Target, a HicB family antitoxin of a type II toxin-antitoxin system from Pseudomonadota: MNTFEYAVALTPDEEGGFVVTCRDLPQLVTQGEDVADALREAADAMDEVFAAYMKGRLSFPIPSRVRAGEYPVSPPAETVAKAALYVAMREADISNVQLAARLGVDEKEVRRLLDPHYASKLPRIAQAVAALGKRLVISLDAATLESAKPPVSKARRVVRV

Starting design, an 84-residue minibinder: MKLKFDKVEIEELKQLGENYYRLIFRVKSGDNIFRVIVRYKIIEKKDGKKKARLIRMEFDPRYDPIDAFDQFRKLARKKIKELQ

Co-folded model of the target and the binder:
């Protein structure tokens, strides 16, 4: 089961704030002014990375275990639901046109369900997932800052020549 | 792997919105030629000074992201300042 929750590392920046990186999603690089802001920016950046994966027909990596000093981050919940639909379609080897036929809608509606920049209602996404013989499972966990300690001394400095 | 480049060219500098820019760098590092795409926002700090805040960076993932972040932040600041 893919949770679509990826471990991010926050590296203190010499000008203040943190640089955000993600071992499983190497393209994810952003920054925030403090830990809370960096985690919000990580989720927003991850939203764009997910969109690129789906558009590029790439496989989502299996999330690595969160290490000490790292933070679990997901993109917005609607994007996670759309990624779940995308994975279900890939596992079933079903195209947008074929899914549209199963749902009785045109292909444009399926493209919208898979587009993180288009707002979709959760029941619509769940219906599409169900048409593929899967069910969307929602779980609840503690907020990231409530469940993890911030990095205390992992400062990675770039040595300048 | 640390990023050491022989030549950096700007292929694009585009204003996406108020104080919001995209830059595309063409980078030559040895025999490798690749692009680094960055989006920055110029924000005003409490003391009235401005800084560039990285929104996104796309680059060859073989390179160290912290090193790439720092080097291209400096290049982006320089180029954006020249437009003002």
């Amino acid at each position: 089961m893919n949770t679509f929750e990826y471990a991010v590392a926050l590296t203190p920046d010499e000008e203040g704030g943190f640089v955000v990186t993600c071992r499983d999603l190497p393209q994810l690089v952003t920054q925030g002014e403090d830990v809370a802001d960096a985690l919000r920016e990580a989720a927003d950046a991850m939203d764009e990375v997910f969109a690129a994966y789906m558009k590029g027909r790439l496989s989502f990596p299996i999330p690595s275990r969160v290490r000490a000093g790292e933070y679990p981050v997901s993109p917005p919940a609607e994007t996670v639901a759309k990624a779940a639909l995308y994975v279900a379609m890939r596992e079933a080897d079903i195209s947008n046109v074929q899914l549209a036929a199963r749902l009785g809608v045109d292909e444009k509606e399926v493209r919208r369900l898979l587009d993180p920049h288009y707002a979709s209602k959760l029941p619509r996404i769940a219906q599409a997932v169900a048409a593929l013989g899967k069910r969307l499972v929602i779980s609840l966990d503690a907020a990231t800052l409530e469940s993890a300690k911030p990095p205390v001394s992992k400062a990675r400095r770039v040595v300048r020549v | 792997m640390k990023l050491k480049f022989d030549k950096v060219e700007i292929e694009e500098l585009k204003q996406l919105g108020e104080n919001y820019y995209r830059l595309i760098f063409r980078v030559k590092s040895g025999d490798n030629i690749f692009r680094v795409i960055v989006r920055y926002k110029i924000i005003e700090k409490k003391d009235g000074k401005k800084k560039a805040r990285l929104i996104r960076m796309e680059f060859d993932p073989r390179y160290d992201p912290i090193d790439a972040f720092d080097q291209f932040r400096k290049l982006a600041r320089k180029k954006i300042k020249e437009l003002q």

The site centers on target strand residues V29, T30 and Q31, which meet the binder's fourth strand. The binder's helix covers target T11, V19 and T21, while its basic residues pair with an acidic rim that includes target D13, E15, E33, D37, E41 and E48.

All structures and binding effects are computed estimates, unconfirmed by experiment. Each variant is made from, and compared with, the baseline: the best design so far.

## Variant 1: F59Y

Binder loop residue F59 rests against target V29. The predicted effect of F59Y on binding is neutral, so the baseline stays. Tyrosine keeps that contact, and its hydroxyl appears to add little here.

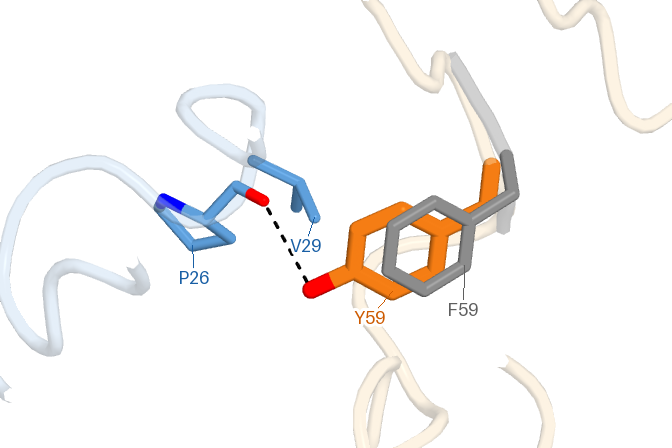
F59Y beside target P26 and V29, with the old side chain gray, the new one orange and target residues blue. The close-ups each come from a single predicted structure, whose polar contacts are dashed; only those that persist from model to model count as bonds in the text.

## Variant 2: K51T, F59A, R73Y

Binder K51 pairs with target E33, F59 contacts V29, and R73 pairs with D13 and E15. Under these mutations, predicted affinity falls sharply. No reliable binding arrangement emerges, possibly because salt bridges and nonpolar packing are removed together.

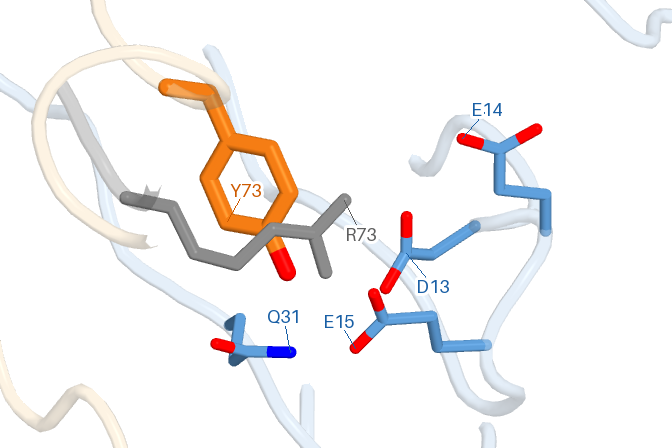
R73Y, laid onto the baseline pose, with target D13, E14, E15 and Q31.

## Variant 3: L54F

Binder strand residue L54 lies against target V29, T30 and Q31. L54F is predicted to leave the binder far less able to bind. The complex cannot be placed confidently, suggesting that the ring is too bulky where the strands meet.

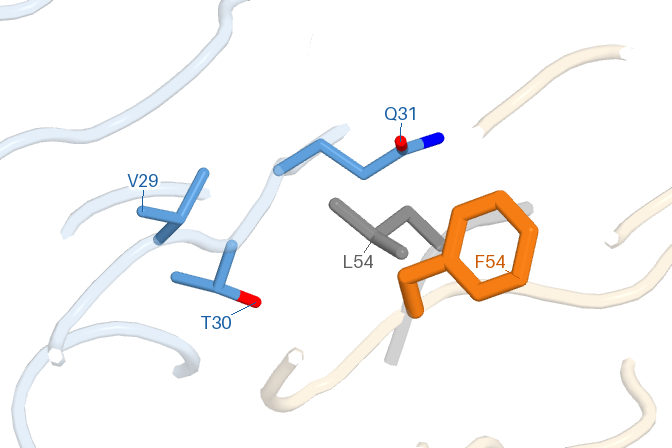
L54F with target V29, T30 and Q31.

## Variant 4: I55P

The backbone of binder I55 hydrogen-bonds to target T30. If I55P is made, the baseline is expected to remain the better binder. Proline only grazes target V29 and A45. It lacks an amide hydrogen and probably distorts the strand.

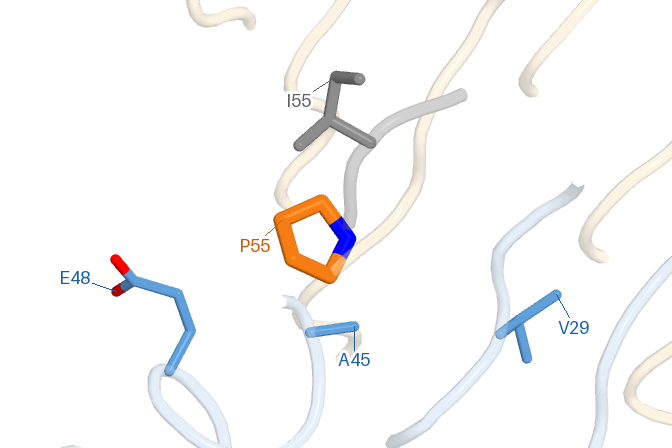
I55P with target V29, A45 and E48, the old binder laid onto the new pose.

## Variant 5: R39N, R56I, F69W

Binder R39 and R56 form salt bridges with target E48, while F69 covers target V19 and Q31. The computed effect on binding is detrimental. The pose shifts, with I56 meeting target V29 and W69 extending to D13 and V29. Lost charge pairing may outweigh the added packing, though no mutation is isolated.

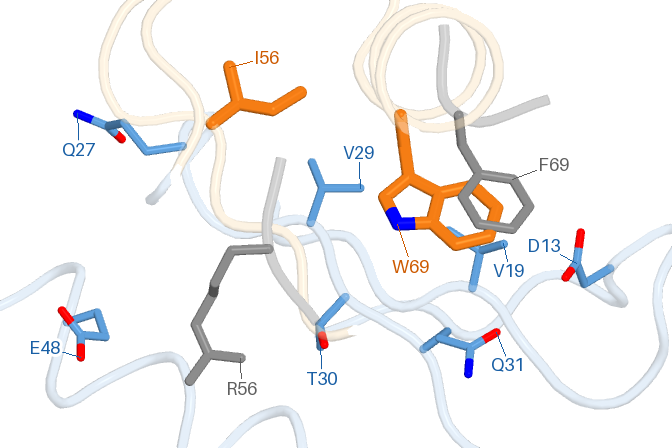
F69W and R56I with target D13, V19, V29, Q31 and E48.

## Variant 6: D64Q, D70Y, R77E

Binder D64 and D70 have no stable target contacts, whereas helix residue R77 pairs with target E15. Modelled affinity moves steeply downward. Y70 reaches target V19, but E77 puts a negative charge beside E15, a likely source of repulsion.

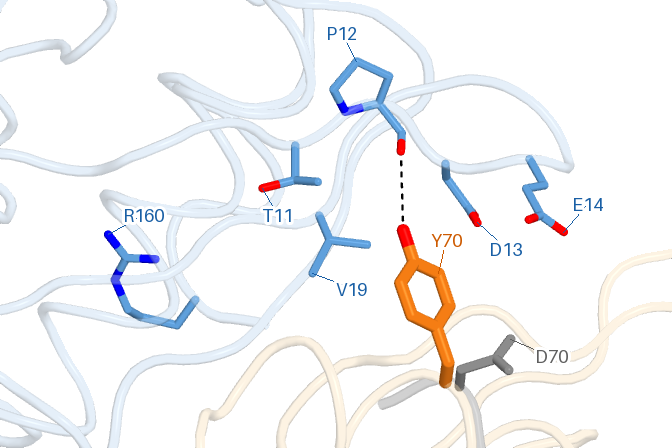
D70Y with target T11, P12, D13, E14 and V19.

## Variant 7: F25Y

F25, in the binder's second strand, makes no lasting target contact. The variant is predicted to bind less well. Y25 also stays off the target, so the contacts do not explain the loss.

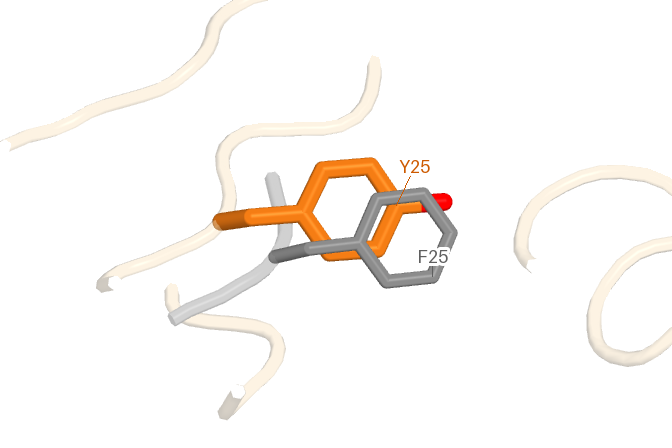
F25Y, with no target residue close enough to draw.

## Variant 8: R56N

Binder R56 lies along the target helix, touching A45, pairing with E48 and hydrogen-bonding to the D44 backbone. Against R56N, the baseline is expected to be much the better binder. No dependable pose results; asparagine may be too small to maintain packing against that helix.

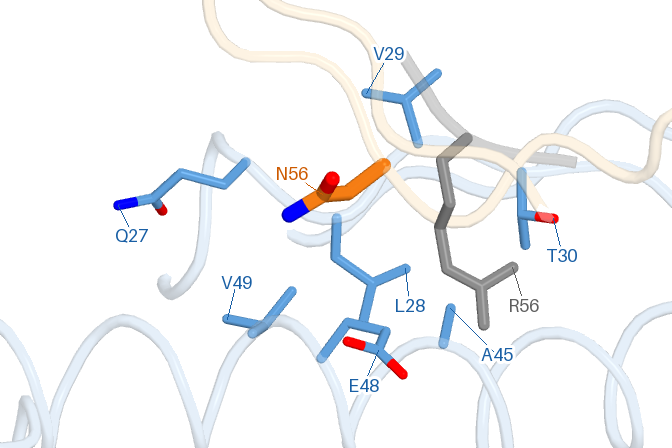
R56N with target Q27, V29, A45, E48 and V49.

## Variant 9: A52E, M57I, P61A

Binder A52 brushes target Q31, while M57 and P61 contact target V29 and P26, respectively. The predicted effect is strongly detrimental. E52 gains a backbone hydrogen bond to target Q31, but the pose shifts and I57 only skims Q27. Losing methionine's nonpolar contact may contribute.

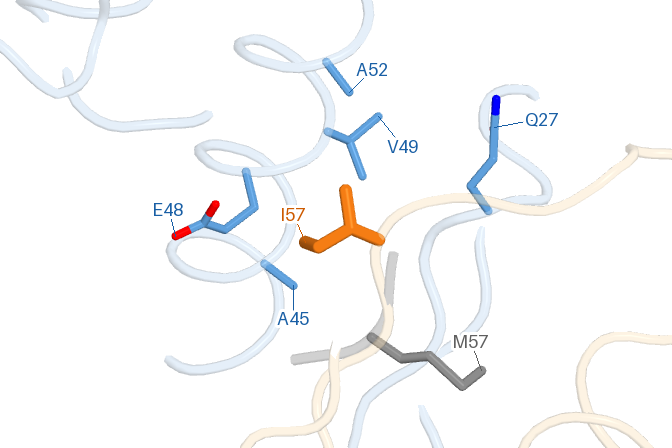
M57I with target Q27, A45, E48, V49 and A52, the old binder laid onto the new pose.

## Variant 10: F59Y, Y63I, D70K

Binder F59 contacts target V29; loop residue Y63 and helix residue D70 have no steady target partners. Predicted affinity moves sharply upward, and this variant becomes the baseline.

Y59 sits against target P26 and hydrogen-bonds to its backbone. I63 stays off the target, and K70 lightly touches target D13 and E14, where positive charge should suit better than negative. Binder R56 and M57 gain backbone-to-backbone hydrogen bonds with target V29 and Q27, although binder R39 loses its salt bridge. Better strand pairing may explain the gain. F59Y alone is neutral, so at least one accompanying mutation appears necessary.

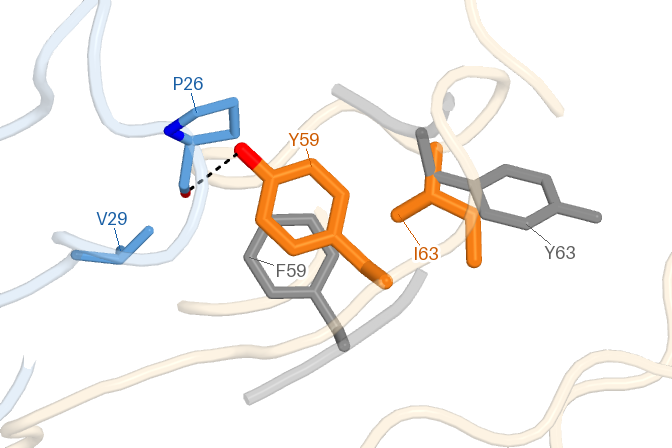
F59Y and Y63I with target P26 and V29.

## Variant 11: E58Y

Binder strand residue E58 rests on target Q27. E58Y is predicted to leave the binder less able to bind. Tyrosine merely grazes target E48, and binder R56 also loses its packing with Q27, suggesting that the ring disturbs the strand's fit.

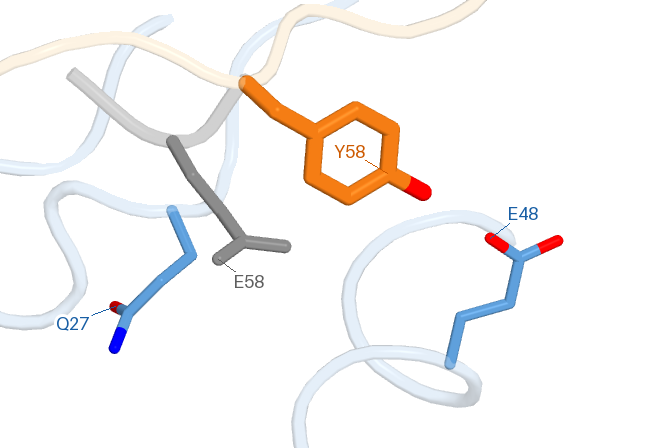
E58Y with target Q27 and E48.

## Variant 12: L54I, E58T, K70Y

Binder L54 contacts target V29, T30 and Q31, E58 meets Q27, and K70 brushes D13 and E14. The baseline is expected to outperform this variant by far. No trustworthy complex emerges. Branching near the strand backbone or loss of positive charge could be responsible.

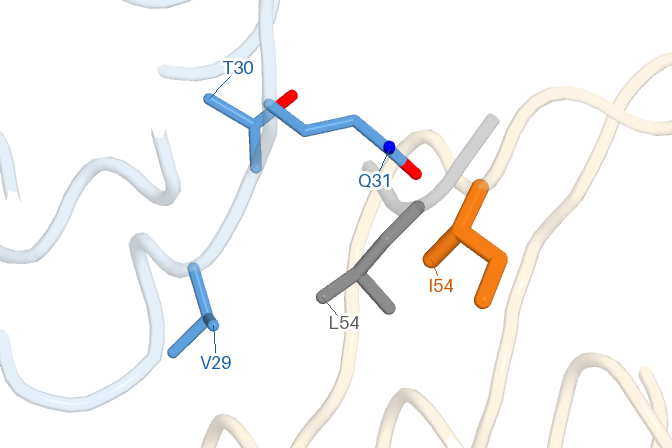
L54I, laid onto the baseline pose, with target V29, T30 and Q31.

## Variant 13: K41H, M57Q, R73Y

Binder K41 grazes target E41, M57 engages target Q27 and V29, and R73 pairs with target D13, E14 and E15. The computed effect is severely detrimental. The pose is unresolved, plausibly because the acidic patch loses a partner while a nonpolar contact turns polar.

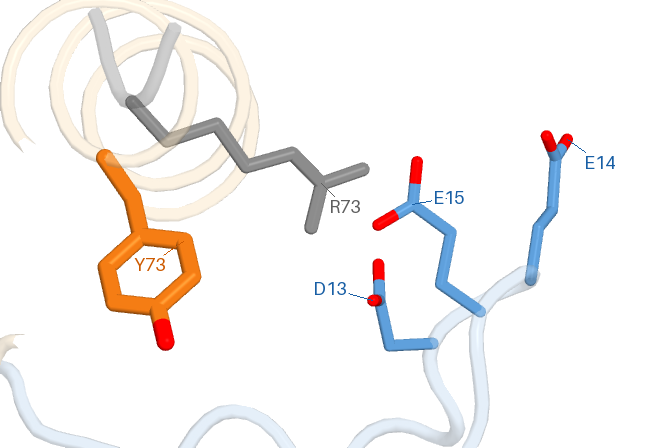
R73Y with target D13, E14 and E15.

## Variant 14: E58F

In the baseline, binder E58 lies against target Q27. Under E58F, predicted affinity drops steeply. Phenylalanine hardly reaches Q27, and the backbone pairing with target Q27 and V29 disappears. Salt bridges to target E48 return but apparently cannot compensate.

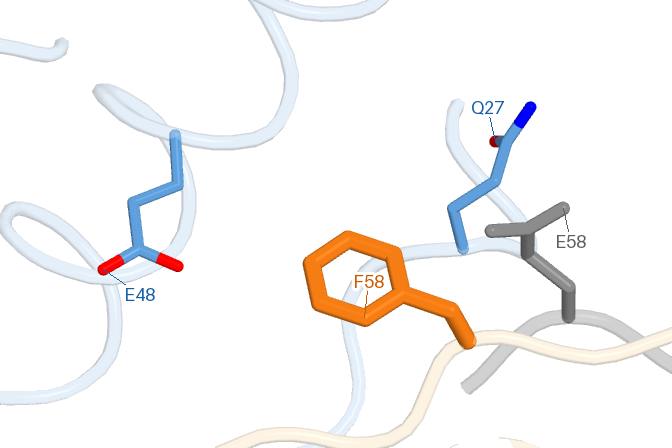
E58F with target Q27 and E48.

## Variant 15: L54G

Binder L54 packs against target V29 and T30, with backbone hydrogen bonds to T30 and Q31. L54G is predicted to leave the binder better able to bind, and it joins the baseline. Glycine keeps the T30 bond, while binder F69 gains contact with target V29 and T30, and K70 with V19. Removing the side chain probably lets the binder's helix settle closer.

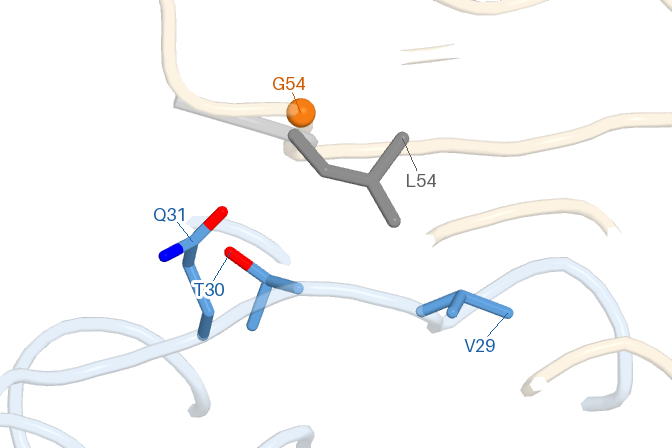
L54G with target V29, T30 and Q31.

## Variant 16: R53K, M57K, I66S

Binder R53 pairs with target E33, D37 and E41, M57 engages Q27 and V29, and I66 covers T11, V19 and T21. If these mutations are made, the baseline is expected to remain far stronger. No reliable pose is found. Polar replacements likely suit the valines poorly, and lysine may not reproduce arginine's network.

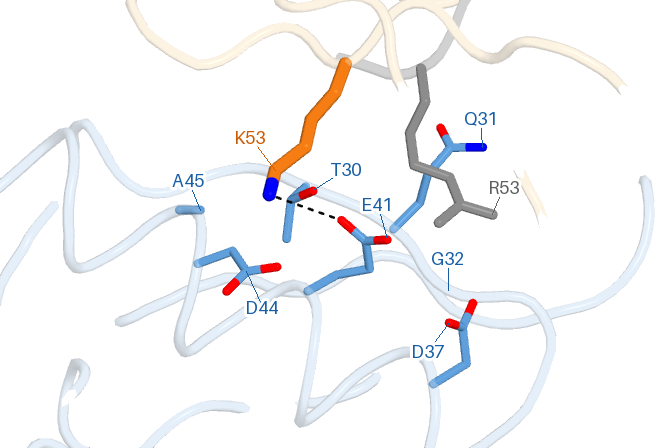
R53K with target Q31, D37, E41 and D44.

## Variant 17: R56H

Binder R56 contacts target Q27 and V49 and pairs with the V29 backbone. The predicted effect of R56H is about neutral, and arginine is retained. Histidine preserves the packing and backbone pairing and also touches target E48, suggesting that fit here matters more than charge.

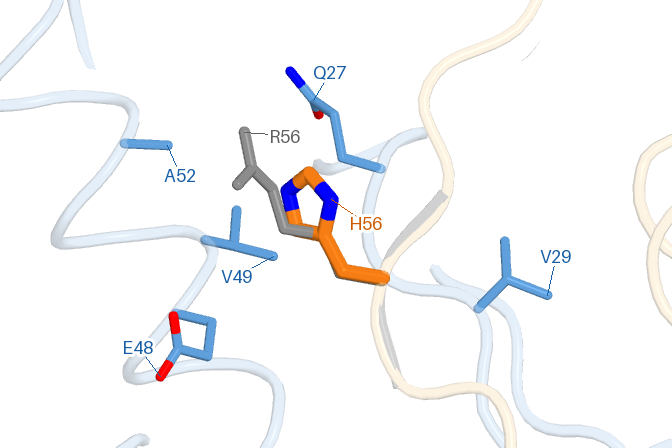
R56H with target Q27, V29, E48 and V49.

## Variant 18: K51H, F69L, R77W

Binder K51 has no stable target contact, F69 spans target V19, V29, T30 and Q31, and R77 pairs with E15. Modelled affinity moves downward. L69 retains only target V29 and Q31, and neither H51 nor W77 engages steadily. Reduced packing and the lost salt bridge may both contribute.

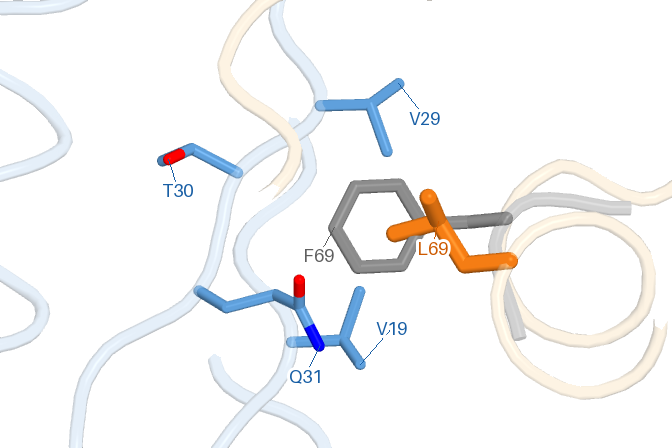
F69L with target V19, V29, T30 and Q31.

## Final design

The best design carries L54G, F59Y, Y63I and D70K. It is predicted to bind far better than the start, with a confidently modelled interface.

Final sequence: MKLKFDKVEIEELKQLGENYYRLIFRVKSGDNIFRVIVRYKIIEKKDGKKKARGIRMEYDPRIDPIDAFKQFRKLARKKIKELQ

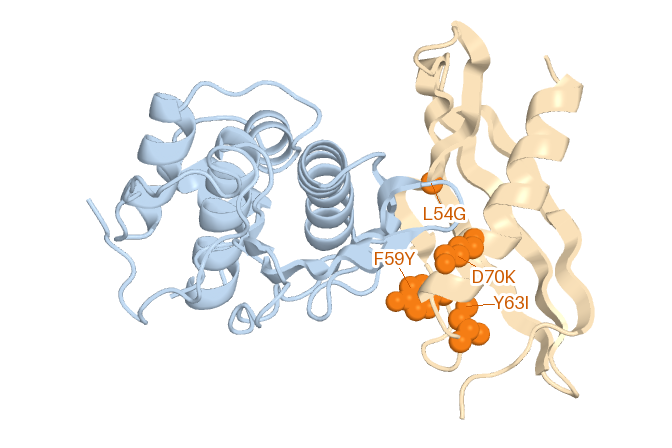
The final complex, with the target pale blue, the binder pale orange and side chains that differ from the start as orange spheres.

The predictions favor a binder strand that hydrogen-bonds through its backbone to target Q27, V29 and T30. This strand does best with glycine at 54, arginine or histidine at 56, methionine at 57 and glutamate at 58, followed by tyrosine at 59 to reach target P26. Nonpolar binder I66 and aromatic F69 cover the surface around target V19. Positive side chains meet the acidic rim: binder K41 and R53 near target E41, and R73, K74 and R77 along target D13 to E15.

The predictions disfavor added bulk at binder position 54, proline at 55, asparagine at 56, aromatic rings at 58 and tyrosine at 25. Polar replacements at 57 or 66 and removal of the helix arginines also appear unfavorable, although that evidence comes only from combined mutations.